The starting design is an 86-residue minibinder that pairs its first strand with a strand of the target, a DUF4625 domain-containing protein from an Ignavibacteria bacterium, and lays a helix across neighbouring strands.

Target: MRMILISFFLPLLFLSCSREKQVDFRIYDLDIYSIPIDEESTQQEVYASAKVEGFKTISENGNYKFHILLEADLITPDNKVVQSIARLDTTGVQSEKFGKYLNLEVSFILDEKYPLGKYQILLRGKDLMNNKVSEKRQEFTLD

Starting binder: ERYASVEKMEFYVDSPNTIRVLFELSDGGKYEVEFDASSREFELEVNDERMTEEEAERVLRRRRRFILRFLFNFPEREEEEEEEEE

This is the structural model for those sequences.
Amino acid sequence: MRMILISFFLPLLFLSCSREKQVDFRIYDLDIYSIPIDEESTQQEVYASAKVEGFKTISENGNYKFHILLEADLITPDNKVVQSIARLDTTGVQSEKFGKYLNLEVSFILDEKYPLGKYQILLRGKDLMNNKVSEKRQEFTLD
Amino acid sequence: ERYASVEKMEFYVDSPNTIRVLFELSDGGKYEVEFDASSREFELEVNDERMTEEEAERVLRRRRRFILRFLFNFPEREEEEEEEEE
Repeated sequence: MRMILISFFLPLLFLSCSREKQVDFRIYDLDIYSIPIDEESTQQEVYASAKVEGFKTISENGNYKFHILLEADLITPDNKVVQSIARLDTTGVQSEKFGKYLNLEVSFILDEKYPLGKYQILLRGKDLMNNKVSEKRQEFTLD
Repeated sequence: ERYASVEKMEFYVDSPNTIRVLFELSDGGKYEVEFDASSREFELEVNDERMTEEEAERVLRRRRRFILRFLFNFPEREEEEEEEEE
């Protein structure tokens, strides 16, 4: 009787351990800010900065590599969408493993024709190593 | 639209203290920045004749904070201090 119970318990332990969490590809801590292109300009460059984790890395010739595409859509105060107003294709290569997350950002220019008010950025990410996708929405005010 | 935006970046860590970042702009311009992590200094190299040094310096100025955050993985709350040199 005891040996059967012990044997039955061991497989459950392995299943529990093998189900440790996977880090999903995700975008988080999206922060949006703007800076005038120069001190005298009415045009602003808007930056969307975020943390990205759960990306796949591959090994090549003693290096680790990632490849991530970010795209941003702008939602105006009257809910019009400017699709793919910014994009960034980022590749990183180094001999050591990458940290748990990357700080990545995209940017675009808004001229003075864009009205003041509340906007949103929809930041869409794609891990080009495995085609997983994630997105994050964040509001900002243009004032 | 007067200024080309960065559309592609490639990061290469050549040594524990040296990182190269290659930028490709929307108009096809290319430049390379070498960063020395120990001194926190940037060395700019324009590898494309379509891009002037002045254009490359403007792009670097706009991207300096991003490159530093990537290099040092700076999740610091206090990074809102602007360390820009005039």

All structures and binding outcomes here come from computation, not experiment. Binder residues Glu7, Met9, Phe11 and Val13 make backbone hydrogen bonds along target Asp89, Thr91 and Val93. On the binder's helix, Arg62 and Arg63 form salt bridges with target Glu45 and Glu105, while Phe66 rests against target Leu104 and Glu105. This design is the first baseline, and all replacements are in the binder.

The first candidate has glutamine in place of Glu7 and lysine in place of Arg58. Computed binding is essentially unchanged, so the baseline stays. Position 7 bonds to target Asp89 through its backbone, which glutamine preserves, and position 58 makes no steady contact.

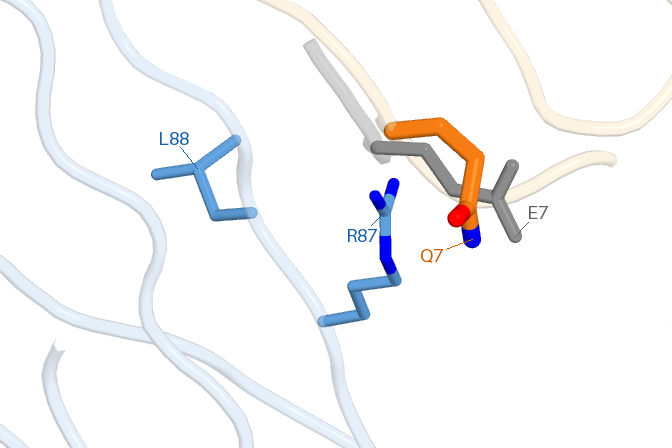
Glutamine (orange) in place of Glu7 (gray), beside target Arg87 and Leu88 (blue). Dashes in these pictures mark polar contacts in a single prediction; the discussion ignores those that don't recur across predictions.

Next come tryptophan in place of Phe11, isoleucine in place of Val13, tyrosine in place of Arg65 and histidine in place of Glu80. The result is a predicted loss, with no reliable placement of the binder. Larger side chains may crowd the strand near target Thr90 and Gln94.

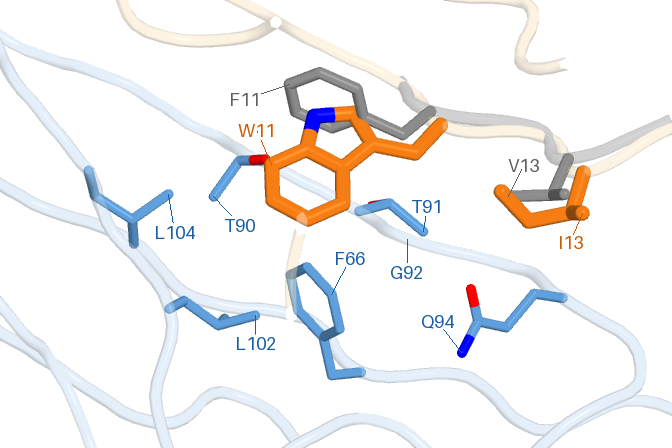
Tryptophan in place of Phe11 and isoleucine in place of Val13, near target Thr90 and Gln94.

With arginine in place of Glu1, glutamine in place of Glu7, lysine in place of Glu10 and histidine in place of Phe70, computed binding goes down. Phe70 lay against the target's Phe66, which polar histidine may suit less, but the new arrangement is too uncertain to tell.

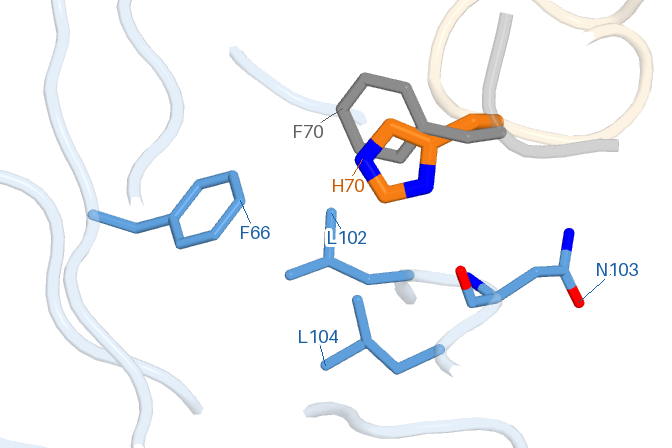
Histidine in place of Phe70, near target Phe66 and Leu104.

Combining proline in place of Met9 with leucine in place of Phe70 is predicted to destabilize the complex greatly. No dependable structure emerges. Proline lacks the amide hydrogen used in strand pairing, so it plausibly disrupts bonding along target Asp89 and Thr91.

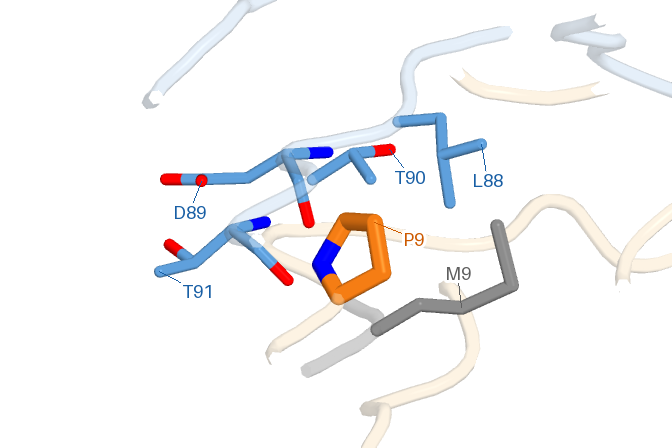
Proline in place of Met9, laid onto the earlier pose beside target Asp89 and Thr91.

Lysine in place of Met9 and histidine in place of Arg62 bring a predicted loss. The binder's position is unresolved, but lysine would put charge where methionine met target Leu88, and histidine is unlikely to keep the salt bridge to target Glu45.

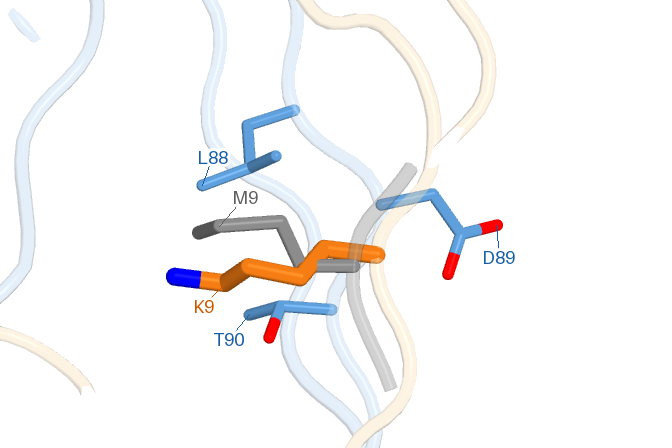
Lysine in place of Met9, near target Leu88 and Thr90.

Another candidate carries histidine in place of Arg63, methionine in place of Phe70, valine in place of Phe74 and proline in place of Glu76. Computed binding goes up, and this becomes the baseline. His63 gives up the salt bridge to target Glu105, Met70 keeps the contact with target Phe66, and neither loop position engages the target. These contacts do not explain the gain.

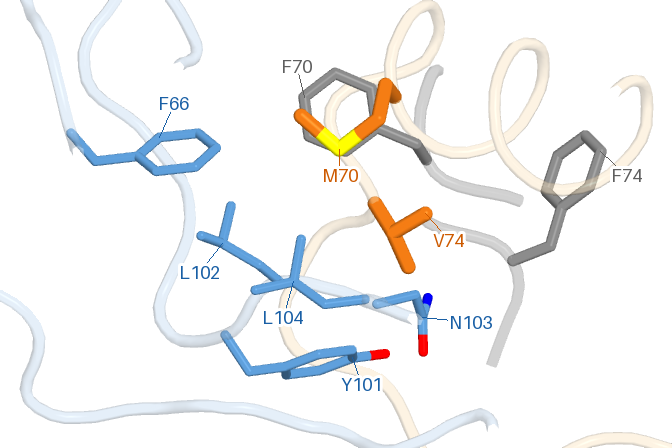
Methionine in place of Phe70 and valine in place of Phe74, with target Phe66 and Leu104.

Tyrosine in place of Glu10 and histidine in place of Asn73 produce a large predicted loss. Tyr10 still meets target Thr91, and His73 only grazes the target. The binder shifts and Met70 leaves target Phe66, suggesting a poorer seat for the helix.

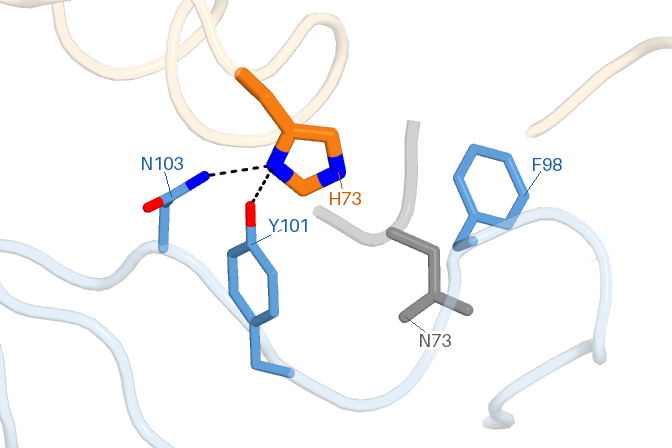
Histidine in place of Asn73, near target Phe98 and Tyr101, with the old binder laid onto the new pose.

Valine in place of Phe11, asparagine in place of Phe66, glutamine in place of Asn73 and valine in place of Pro75 are together predicted to destabilize the complex. Val11 loses the packing against target Thr90, and small, polar Asn66 gives up the ring's close fit against target Leu88, Leu104 and Glu105. New contacts from Gln73 to target Gly99 and Leu102 apparently cannot compensate.

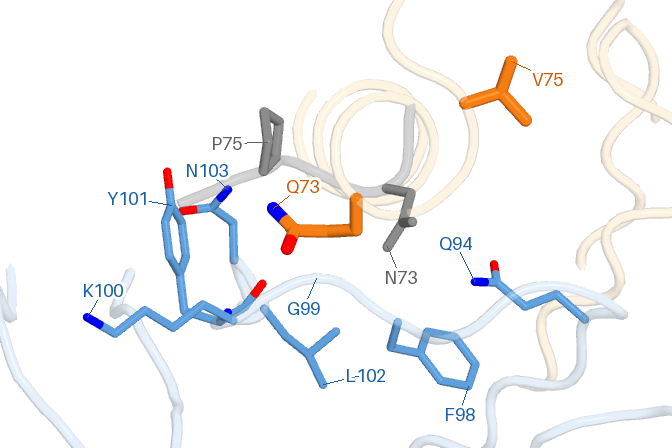
Glutamine in place of Asn73 and valine in place of Pro75, with target Gly99 and Leu102.

Given arginine in place of Tyr12, threonine in place of Val13, glutamine in place of Arg69 and glycine in place of Asn73, computed binding falls. The binder moves, and position 69 trades its hydrogen bond with target Ser49 for bonds to target Tyr101 and Asn103. Positions 12 and 13 nearly release target Val93 and Gln94, so the strand pairing may be fraying.

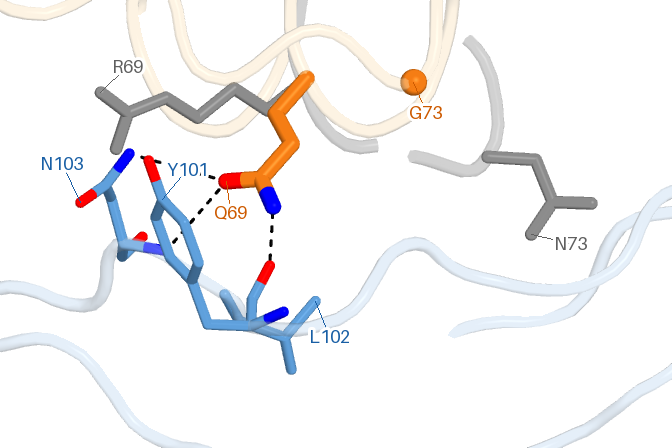
Glutamine in place of Arg69 and glycine in place of Asn73, near target Tyr101 and Asn103, with the old binder laid onto the new pose.

The next set is aspartate in place of Glu10, leucine in place of Phe11, leucine in place of Arg62 and phenylalanine in place of Met70. It gives a predicted loss. In a shifted pose, Asp10 adds hydrogen bonds to target Thr91, but losing the packing at position 11 and the salt bridge to target Glu45 may outweigh them.

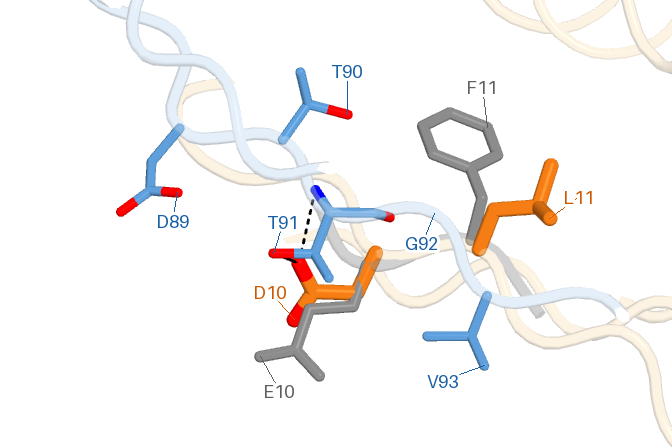
Leucine in place of Phe11 and aspartate in place of Glu10, along target Thr90 and Thr91.

Arginine in place of Glu7, methionine in place of Phe66, tyrosine in place of Arg69 and methionine in place of Arg77 lower computed binding. As the binder shifts, Met66 misses target Leu88 and Tyr69 lacks the hydrogen bond to target Ser49. Either could loosen the helix.

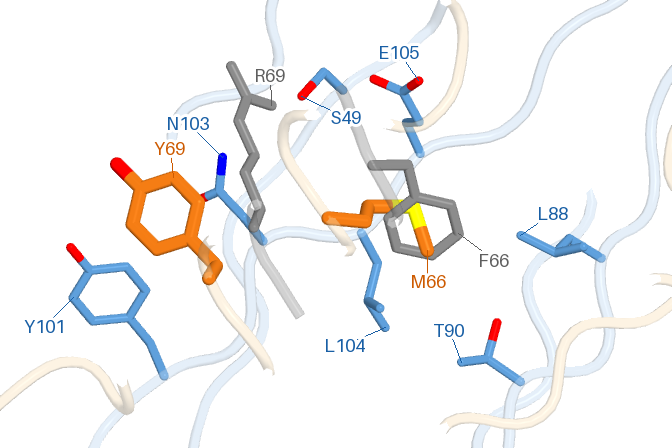
Methionine in place of Phe66 and tyrosine in place of Arg69, with target Ser49, Leu88 and Glu105.

With histidine in place of Phe11 and arginine in place of Phe66, computed binding drops steeply. His11 preserves the strand pairing, although the binder moves. Arg66 hydrogen-bonds to target Ser107 but abandons target Leu88 and Leu104, a nonpolar surface that probably disfavors its charge.

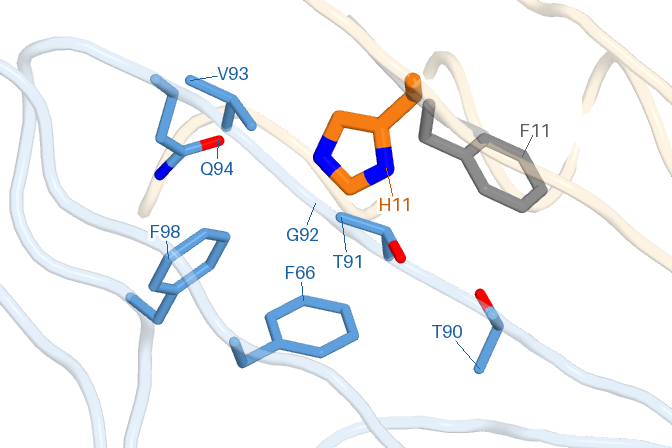
Histidine in place of Phe11, near target Phe66 and Gly92.

Tryptophan in place of Arg65 and asparagine in place of Arg69 are predicted to destabilize the complex. The arginines' hydrogen bonds to target Tyr33 and Ser49 disappear, and in the altered pose both new residues merely brush target Glu105. Long, flexible donors seem to reach this polar surface better.

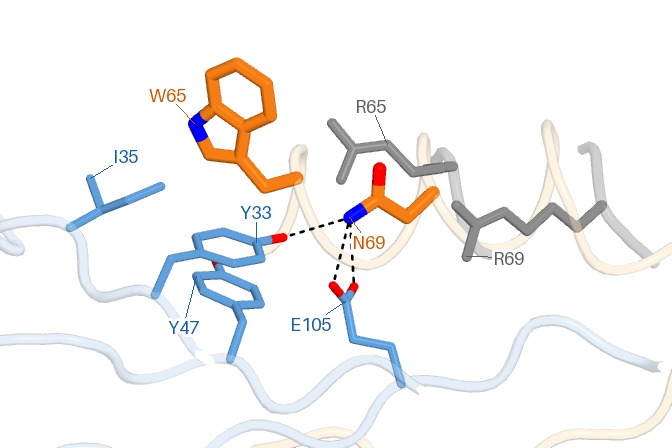
Tryptophan in place of Arg65 and asparagine in place of Arg69, near target Tyr33 and Glu105, with the old binder laid onto the new pose.

For methionine in place of Phe11 and lysine in place of Arg62, the outcome is a predicted loss. Met11 keeps the backbone bonds but not the packing against target Thr90. Lys62 retains the charge yet loses target Glu45, perhaps because it lacks arginine's reach.

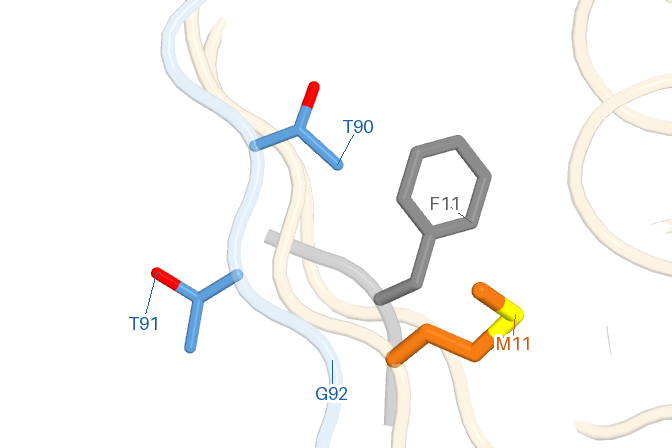
Methionine in place of Phe11, beside target Thr90, Thr91 and Gly92.

Lysine in place of Glu7 and histidine in place of Phe66 send computed binding sharply down. Lys7 maintains the backbone bond to target Asp89, while His66 keeps target Leu104 and Glu105 but loses Leu88. A smaller, more polar ring may fit poorly, and lysine near target Arg87 could add repulsion.

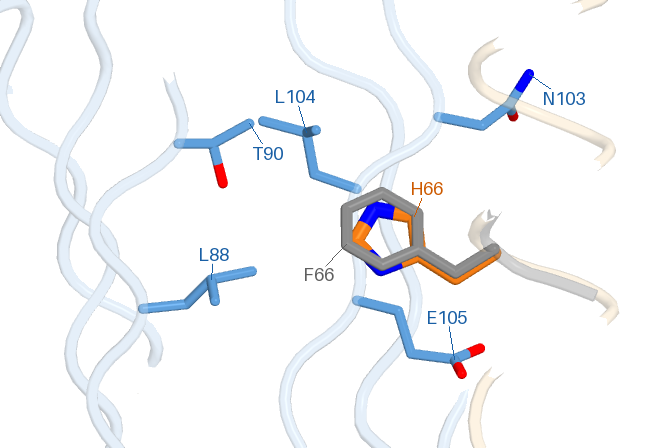
Histidine in place of Phe66, with target Leu88, Leu104 and Glu105.

Valine in place of Ser5 and arginine in place of Phe72 are predicted to stabilize the complex greatly, and both enter the baseline. Where serine had no steady partner, Val5 nestles against target Ile109. Binder Tyr3 gains contacts with target Ile37 and Asp38, and Glu7 with target Arg87, although some helix packing is lost. Hydrophobic valine may anchor the loop, but Arg72, despite making no steady contact, could contribute indirectly.

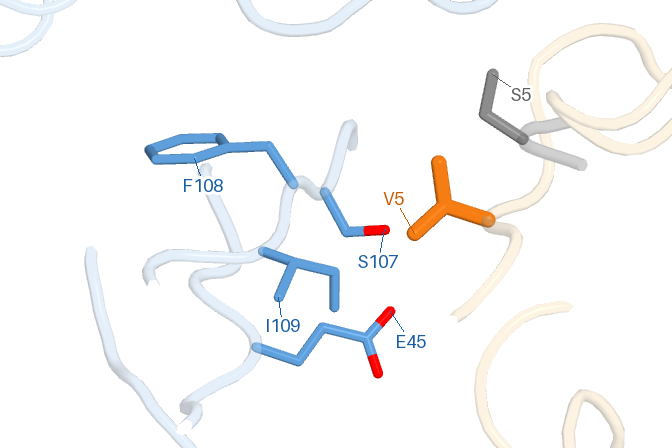
Valine in place of Ser5, near target Phe108 and Ile109.

Phenylalanine in place of Val5, arginine in place of Phe66, glutamine in place of Met70 and serine in place of Asn73 yield a large predicted loss. Phe5 still reaches target Ile109, and Ser73 keeps asparagine's contacts. The likelier cause is that polar Arg66 and Gln70 surrender the packing against target Tyr47, Leu88 and Leu104.

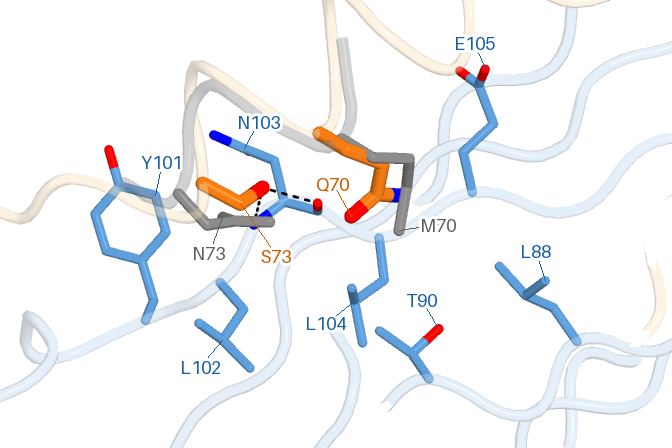
Serine in place of Asn73 and glutamine in place of Met70, with target Leu88, Asn103 and Leu104.

With methionine in place of Phe66 and proline in place of Arg77, computed binding goes far down. Position 77 has no steady contact either way. Met66 loses target Tyr47 and Leu88, and binder Met70 also leaves that leucine, suggesting that a flexible hydrophobic chain cannot stand in for the flat ring.

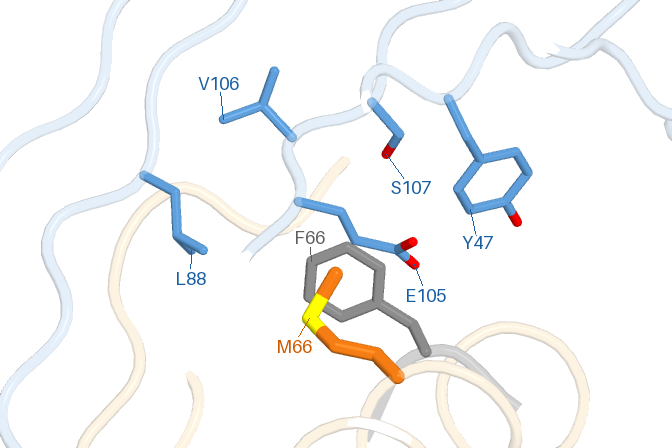
Methionine in place of Phe66, with target Tyr47, Leu88 and Glu105.

The best design overall, a large predicted gain over the start, carries valine in place of Ser5, histidine in place of Arg63, methionine in place of Phe70, arginine in place of Phe72, valine in place of Phe74 and proline in place of Glu76.

Final binder: ERYAVVEKMEFYVDSPNTIRVLFELSDGGKYEVEFDASSREFELEVNDERMTEEEAERVLRRHRRFILRMLRNVPPREEEEEEEEE

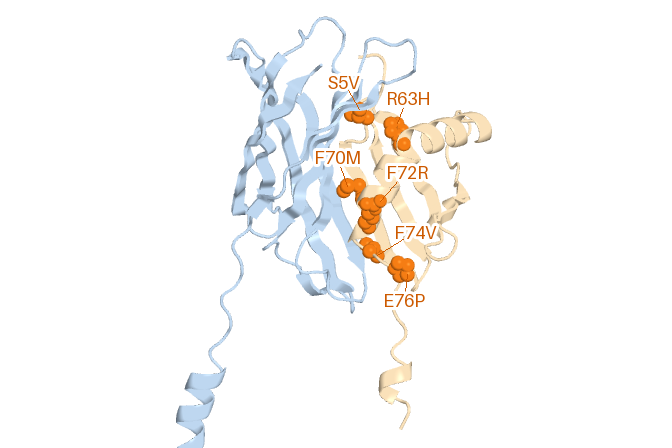
The final complex, with the target pale blue, the binder pale orange and side chains that differ from the start as orange spheres.

Against this target, the predictions favor a binder strand, from positions 7 to 13, paired along target Asp89 to Val93, with phenylalanine at 11 for side-chain packing. Ahead of it, they favor Tyr3 by target Ile37 and Asp38, and a small hydrophobic residue at 5 against target Ile109. On the helix, they favor phenylalanine at 66 and a nonpolar residue such as methionine at 70, covering target Tyr47, Leu88 and Leu104. Arginines at 62, 65 and 69 reach target Glu45, Tyr33 and Glu105, and Asn73 bonds to the backbone of target Asn103.

Because replacements came in groups, these preferences are inferences. The predictions argue against proline or lysine at binder position 9, polar residues at 70, shortening those arginines and, most consistently, replacing the binder's Phe11 or Phe66.